Side-chain swaps in a nanobody modelled against a putative monooxygenase

An aspartate on a helix, with a lysine and a glutamate about one turn away and a leucine and an alanine on its other side, marked the site studied here. The target was a putative antibiotic biosynthesis monooxygenase from Parachlamydiaceae, possibly a single domain of it, and the binder was a nanobody. All structures and binding outcomes described here were predicted by computation, and none was measured.

Target sequence: MLTVIAKITARQDQVLATKEVLENLVASTLKEEGCRSYELYESIEEKNVFIFHEEWESKELLDRHLASKHIADFVERSHELLAKPVEIDLLKKV

Starting binder sequence: DVQLVESGGGLVQAGGSLGLSCAASGTSDDDNFMGWYRQAPGKQREMVATSLSSGTTIYADSAKGRFTISRDNAKNTVYLQMNSLKPEDTAVYYCNYLYLDPRGYLMIYWGQGTQVTVSS

This is the structural model for those sequences.
């Protein structure tokens, strides 16, 4: 089991558009093989910050997700929506 | 910055074969994904095949059995051999390069695209 934390920082004028795109990613990603959990959070203190908390069965299945069409589409739009690139931490439970 | 140069597109008859290549420059040694996507007029861009630096390959259902992706990690070059081509394979084919940089940022780069046209 591989845990992923992804931090997404929207441009200040793109918060609502970013949230909509991220909600659509949840729907697409939950259908993928190996996705055990894919949860989206809004930061309470930073209204333009979102966090994904993800659980994947393996690194290979996560890599297939990162190569998916819906991730590629999101990353292409991220130049317009995000203040900086998506930040990813790969974690294992201690 | 990563730069991608595709080549190999062109006009081919149905049933024919065509090889594409994509050379990446400005790359890092980190784990990365190089692949091919295509976009036909009026349609969304779709994945065709992706090669991970680990050697794992992923194919769309439409490509399985007909297309082969390969890569040369020393040259940072990815290849797509397309056999048994059909008119529905007509599209602009894009190379991409995706990696997680040392700061934890997920980066993706696209090439300019190369036209593949399959005549009936």
């Amino acid at each position: 089991m591989l845990t992923v934390i992804a931090k997404i920082t929207a441009r200040q004028d793109q918060v609502l558009a970013t949230k909509e795109v991220l909600e659509n990613l949840v729907a697409s990603t939950l259908k993928e093989e190996g996705c055990r959990s894919y949860e989206l959070y809004e930061s309470i203190e930073e209204k333009n910050v979102f966090i994904f908390h993800e659980e994947w069965e393996s690194k290979e299945l996560l890599d297939r997700h990162l190569a998916s069409k819906h991730i590629a589409d999101f990353v292409e739009r991220s130049h317009e929506l995000l203040a900086k690139p998506v930040e990813i931490d790969l974690l294992k439970k201690v | 910055d990563v730069q991608l140069v595709e080549s190999g597109g062109g006009l081919v008859q149905a049933g024919g074969s065509l090889g594409l290549s994509c050379a990446a420059s400005g790359t890092s040694d980190d784990d990365n994904f190089m692949g091919w996507y295509r976009q036909a007029p009026g349609k969304q861009r779709e994945m065709v095949a992706t090669s991970l630096s680990s050697g794992t390959t992923i194919y769309a259902d439409s490509a399985k059995g007909r297309f082969t992706i390969s890569r040369d990690n020393a040259k940072n070059t990815v290849y797509l051999q397309m056999n048994s081509l059909k008119p529905e394979d007509t599209a602009v084919y894009y190379c991409n390069y995706l990696y997680l940089d040392p700061r934890g940022y997920l980066m993706i780069y696209w090439g300019q695209g190369t036209q593949v046209t399959v005549s009936s």

Residues were numbered sequentially along each chain, without an antibody numbering scheme. In the starting model, the binder's CDR1 and CDR2 loops faced the target helix bearing K59, E60, D63, R64, L66 and A67. CDR3 ran alongside target residues P85 to I88 and reached V75 on another helix. Each trial was built on the current lead, initially the starting design, and compared with it. All swaps were in the binder.

Trial 1. Were the binder to take on F33N in CDR1, the predicted result would be essentially no change in binding. The phenylalanine had rested against target D63, L66 and A67, whereas the asparagine made a hydrogen bond to the D63 backbone. Binder T56 also engaged target E60, and binder L106 reached target L66. These gains may have offset the loss of the ring. The swap was not kept.

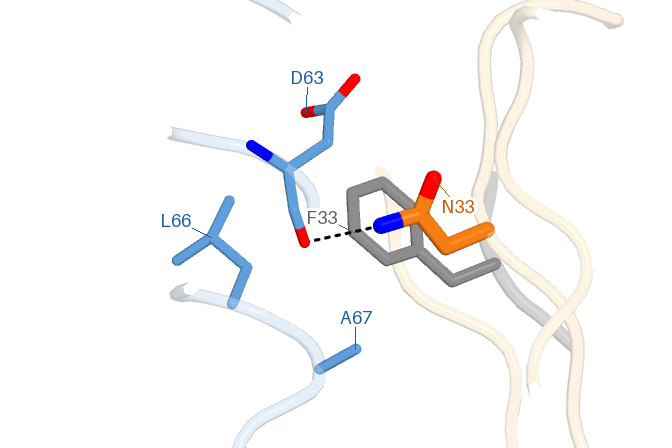
F33N beside target D63, L66 and A67, with the old side chain in gray, the new one in orange and target residues in blue. Here and below, any dashes link polar atoms that lie close in one sampled model; some don't hold up in repeat predictions, and the text doesn't count them.

Trial 2. L98V in CDR3 was likely a wash for predicted binding. The leucine had only grazed target L66, and the shorter valine made no persistent contact, so there was probably little to lose. Binder T56 gained a hydrogen bond to target E60, while framework Q44 lost its bond to target K69. The current lead was unchanged.

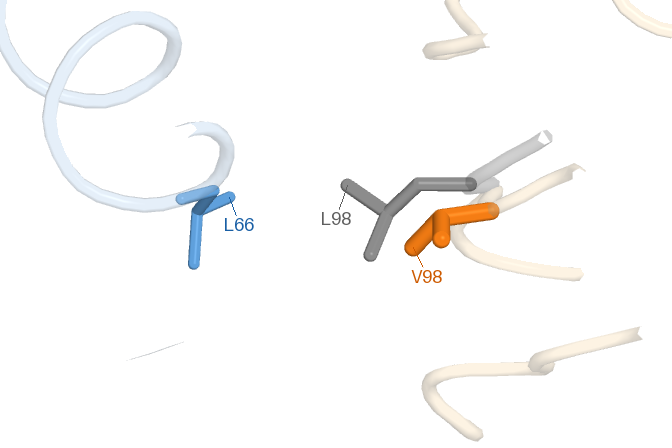
L98V with target L66.

Trial 3. Should F33L and Y105N be adopted, the target was expected to be held about equally tightly. Leucine at position 33 kept the hydrophobic contact with target L66 and A67. In CDR3, Y105 had lain against target P85 and E87, which the asparagine merely brushed. Binder S54 and T56 formed hydrogen bonds to target E60, but binder D31 came near the like-charged target D63. Neither aromatic ring appeared indispensable, although gains may have masked losses. Neither swap was kept.

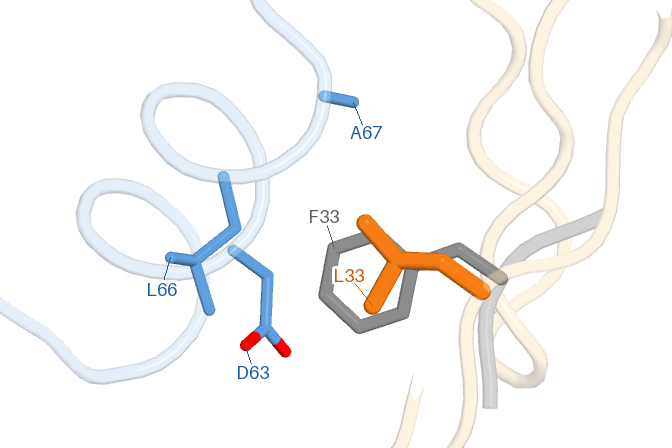
F33L with target D63, L66 and A67.

Trial 4. Were the binder to take on L106S in CDR3, the predicted result would be a large loss of binding. L106 had paired its backbone with that of target V86 and laid its side chain against target I88. With serine, the binder could not be placed reliably on the target. Serine can form the same backbone bonds, so the likelier cause was the loss of a hydrophobic side chain that held this pairing in place. Leucine was retained.

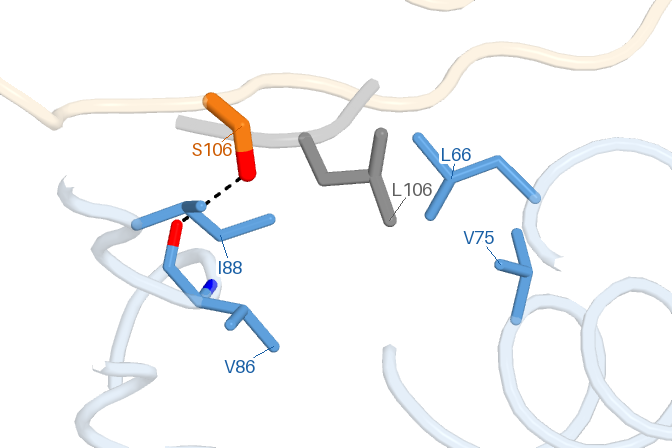
L106S with target L66, V75, V86 and I88.

Trial 5. T50M in CDR2 together with G104I in CDR3 was likely a major setback for predicted binding. T50 had sat against target A67, and G104 had shared a backbone hydrogen bond with target I88. The variant gave no trustworthy binding arrangement. Methionine may have crowded the helix, or a branched residue may have distorted a loop shape open to glycine, but the effects could not be separated. Both swaps were discarded.

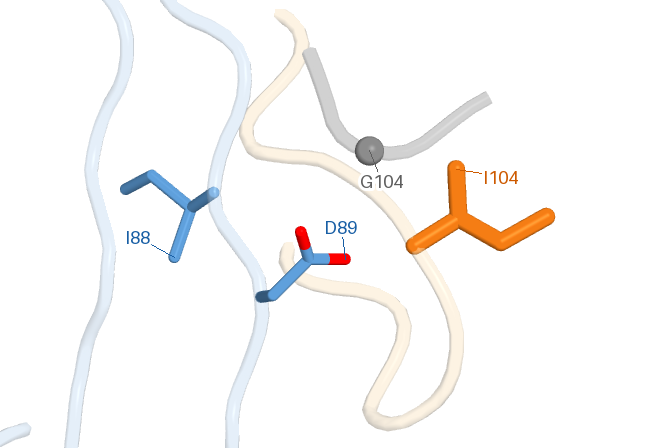
G104I with target I88 and D89.

Trial 6. Should L106V be adopted, the target was expected to be held more weakly. Valine preserved the backbone bond to target V86 and touched both V86 and I88, though the bond from binder Q44 to target K69 disappeared. The penalty was smaller than with serine, suggesting that hydrophobic character supplied part of what this position needed and the reach of leucine the rest. The current lead stood.

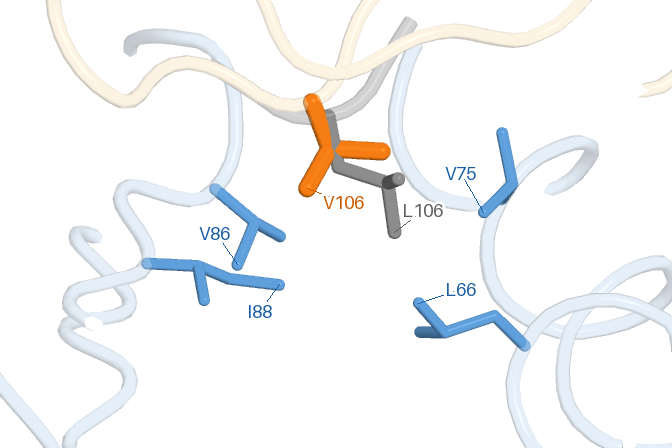
L106V with target L66, V75, V86 and I88.

Trial 7. Were the binder to take on both Y105E and L106V, the predicted result would be a severe loss of binding. The original pair had covered target P85 to I88, but no dependable complex emerged for the variant. Because L106V alone had cost less, the glutamate probably added to the damage, perhaps by placing negative charge beside target E87. The pair was dropped.

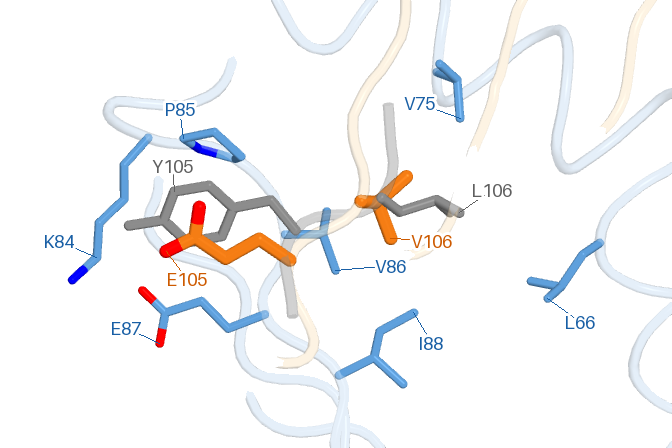
Y105E and L106V with target K84, P85, V86, E87 and I88.

Trial 8. F33Y combined with I58Y in CDR2 was likely a setback for predicted binding. Y33 made a hydrogen bond to target D63 and still touched L66, but no longer covered A67. I58 had leaned on target R64, whereas Y58 only skimmed E60 and D63. Either larger side chain might have fitted poorly against the helix. Neither was carried forward.

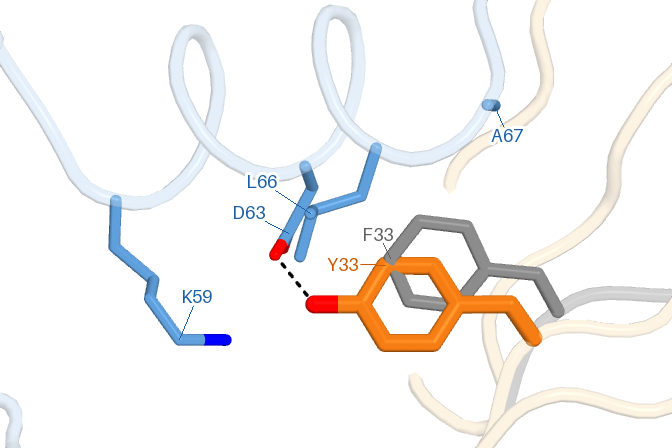
F33Y with target K59, D63, L66 and A67.

Trial 9. Should S53P in CDR2 be adopted, the target was expected to be held much more tightly. The serine had made no lasting contact, while the proline settled against target D63. Binder L52 extended its contact to target R64, and binder S54 and T56 made hydrogen bonds to target E60, although the Q44 bond to target K69 was lost. The E60 bonds had also appeared in trial 3 without net benefit, so the gain more plausibly came from the proline's own contact and a stiffer loop. This design became the current lead.

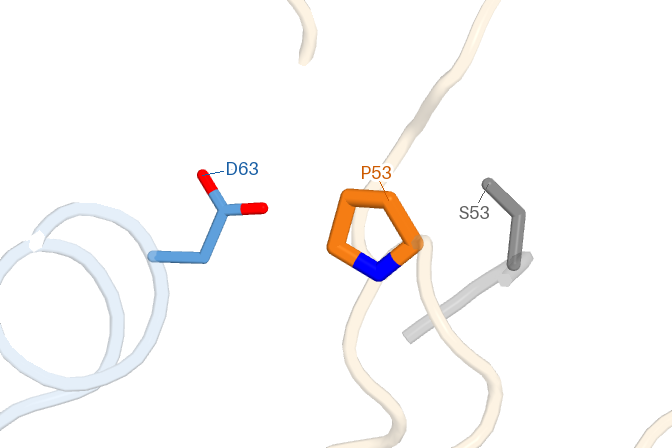
S53P with target D63.

Trial 10. Were the binder to take on F33Y alone, the predicted result would be a loss of binding. As in trial 8, tyrosine gained a hydrogen bond to target D63 and gave up the contact with A67. Asparagine had left A67 without penalty, so the added hydroxyl more probably made the ring too long for the space or was costly to bury. The swap was rejected.

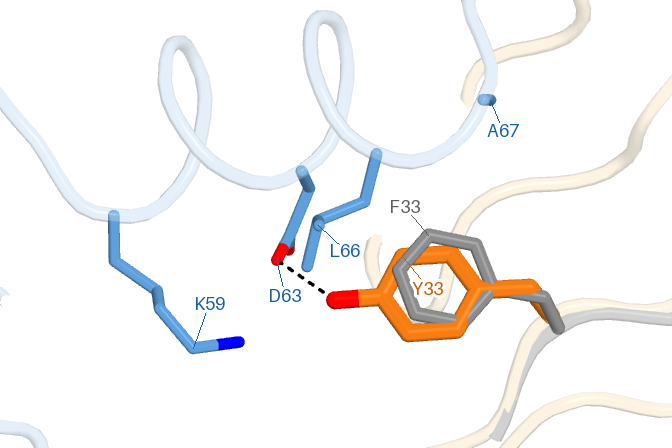
F33Y with target K59, D63, L66 and A67.

Trial 11. F33N together with L100I in CDR3 was likely an improvement in predicted binding. N33 again bonded to the backbone of target D63. L100 had scarcely reached target I88, whereas I100 nestled against I88 and L90. Binder L98 and L106 closed in on target L66, though binder D31 drew near target D63. The earlier neutrality of F33N hinted that better hydrophobic packing by I100 mattered, but L100I was never tested alone. Both swaps entered the current lead.

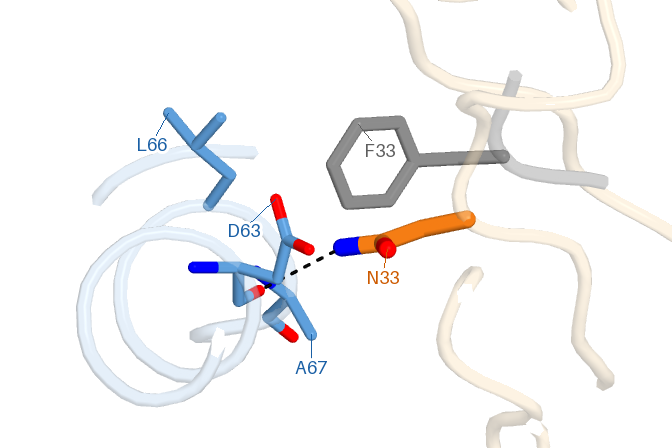
F33N with target D63, L66 and A67.

Trial 12. Should D29S in CDR1 be adopted, the target was expected to be held about as tightly as before. Neither aspartate nor serine made a sustained contact, so this charge apparently lay too far from the target to matter. D29 stayed.

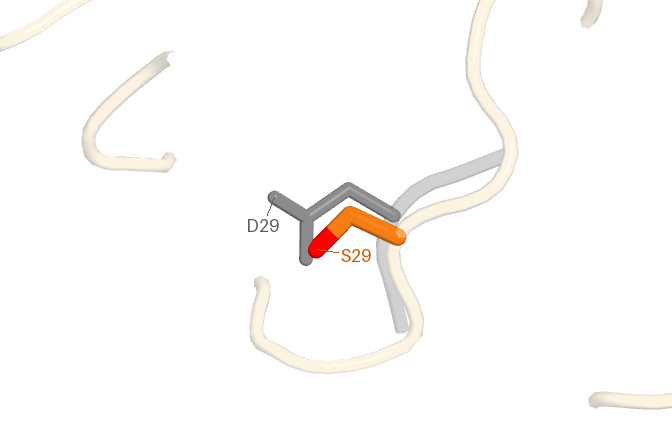
D29S, with no target residue close enough to be drawn.

Trial 13. Were the binder to take on L106P and M107Y, the predicted result would be a large loss of binding. L106 had bridged target L66 and I88 while bonding to the V86 backbone, and M107 had rested on target P85. The variant's position on the target was left uncertain. Proline lacks a backbone amide hydrogen and could have broken the strand pairing, though the bulkier tyrosine may also have contributed. Both swaps were discarded.

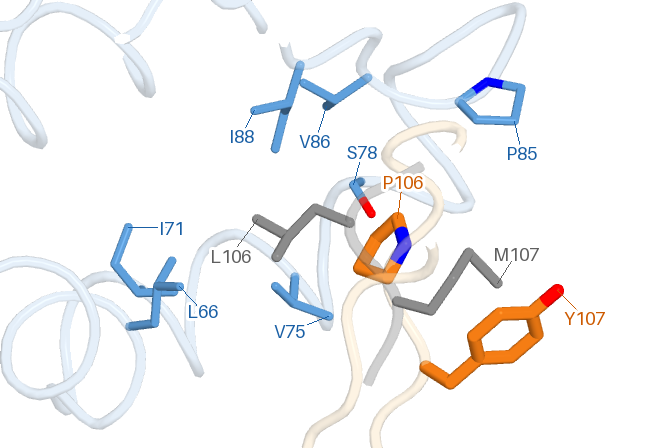
L106P and M107Y with target L66, V75, P85, V86 and I88.

Trial 14. N33L with I58V was likely a wash for predicted binding. Leucine exchanged the backbone hydrogen bond for side-chain contact with target D63, L66 and A67. Valine kept only a faint touch on target R64, and binder L106 lost contact with target L66. Position 33 again seemed to accept either a compact polar or a moderately sized hydrophobic residue. The current lead was retained.

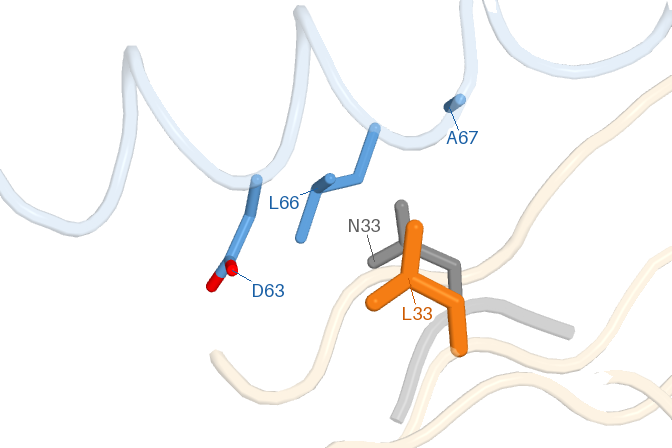
N33L with target D63, L66 and A67.

Trial 15. Should T56G and I58V be adopted in CDR2, the target was expected to be held about equally tightly. Glycine removed the hydrogen bond from T56 to target E60, and valine loosened the contact with target R64. Binder S54 moved against E60, but binder L106 left target L66, and framework W110 lost the contact it had by then formed with target E76. The contacts did not explain why these losses cost so little. Neither swap was kept.

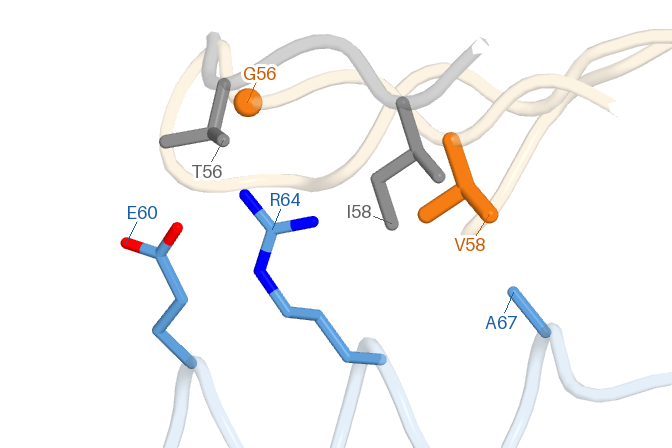
T56G and I58V with target E60, R64 and A67.

Trial 16. Were the binder to take on Y99H and I108R in CDR3, the predicted result would be an improvement in binding. Position 99 made no regular contact before or after. I108 had touched only target V75, whereas R108 stretched along A72, V75 and E76, bonding to the A72 backbone and forming a salt bridge with E76, which binder W110 no longer touched. Arginine's long aliphatic stem and charged tip suited this mixed surface, though an indirect contribution from H99 could not be excluded. Both swaps were carried into the current lead.

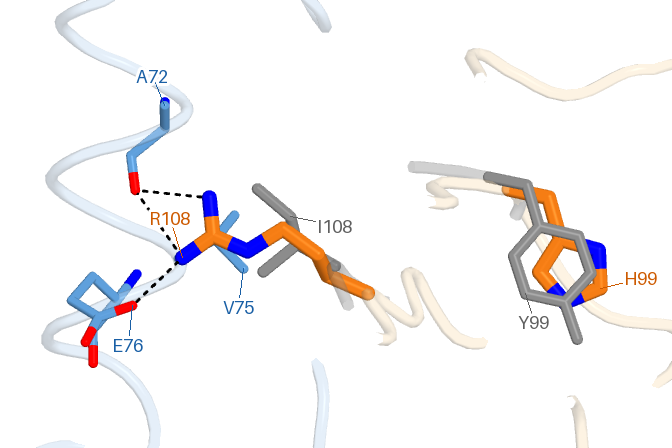
Y99H and I108R with target A72, V75 and E76.

Trial 17. N33R with L98I was likely a setback for predicted binding. Arginine replaced the backbone hydrogen bond with a salt bridge to target D63 and lay along L66 and A67, but it also approached the positively charged target K59. I98 largely lost the contact that L98 had made with target L66. Repulsion, crowding or the looser packing could each have outweighed the salt bridge. The pair was not adopted.

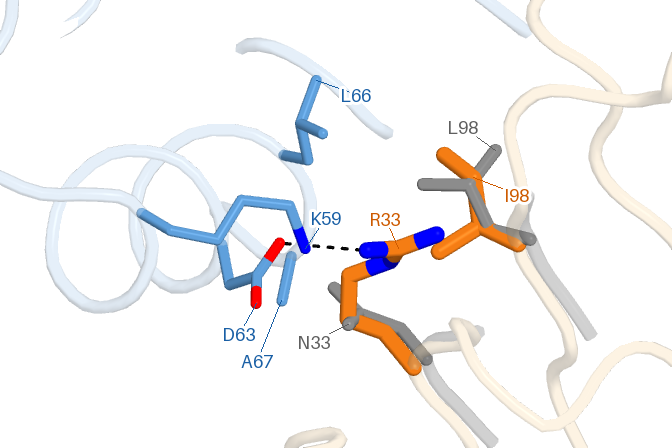
N33R and L98I with target K59, D63, L66 and A67.

The best design overall came from trial 16 and carried F33N, S53P, Y99H, L100I and I108R. Its interface was modelled with confidence, and its predicted binding was far better than that of the starting design.

Final binder sequence: DVQLVESGGGLVQAGGSLGLSCAASGTSDDDNNMGWYRQAPGKQREMVATSLPSGTTIYADSAKGRFTISRDNAKNTVYLQMNSLKPEDTAVYYCNYLHIDPRGYLMRYWGQGTQVTVSS

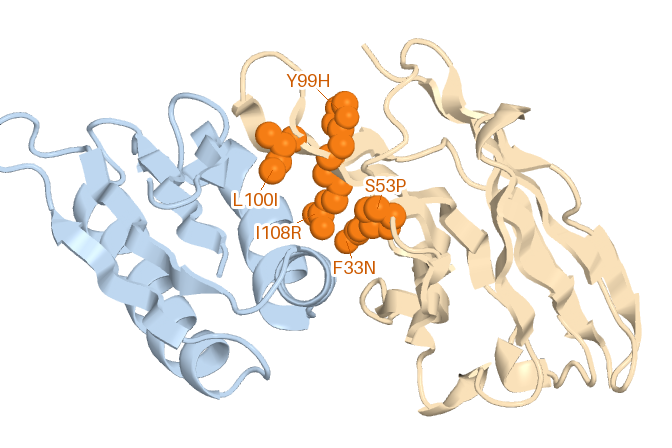
The final complex, with the target in pale blue, the binder in pale orange and side chains that differ from the start as orange spheres.

The predictions favored a binder that paired its CDR3 backbone with target V86 and I88, through L106 and G104, and filled the adjoining hydrophobic surface. Leucine was preferred at position 106, between target L66 and I88. The better designs also placed isoleucine at 100 against target I88 and L90, and arginine at 108 across target V75 and E76, although each arrived with a second swap.

On the helix bearing target D63, the predictions favored proline at binder position 53, the clearest gain from a single swap. Position 33 accepted asparagine, leucine or phenylalanine. Binder D31 paired with target K59, and S54 and T56 with target E60, while positions 29, 56 and 58 tolerated smaller residues.

The predictions argued against serine or valine at 106 and tyrosine at 33. On evidence from paired swaps, they also cautioned against proline at 106, bulk at 50 or 104, glutamate at 105 near target E87, and arginine at 33 near target K59. A new hydrogen bond or salt bridge was not enough by itself, and side chains appeared to need a fit to both the space and the neighboring charges.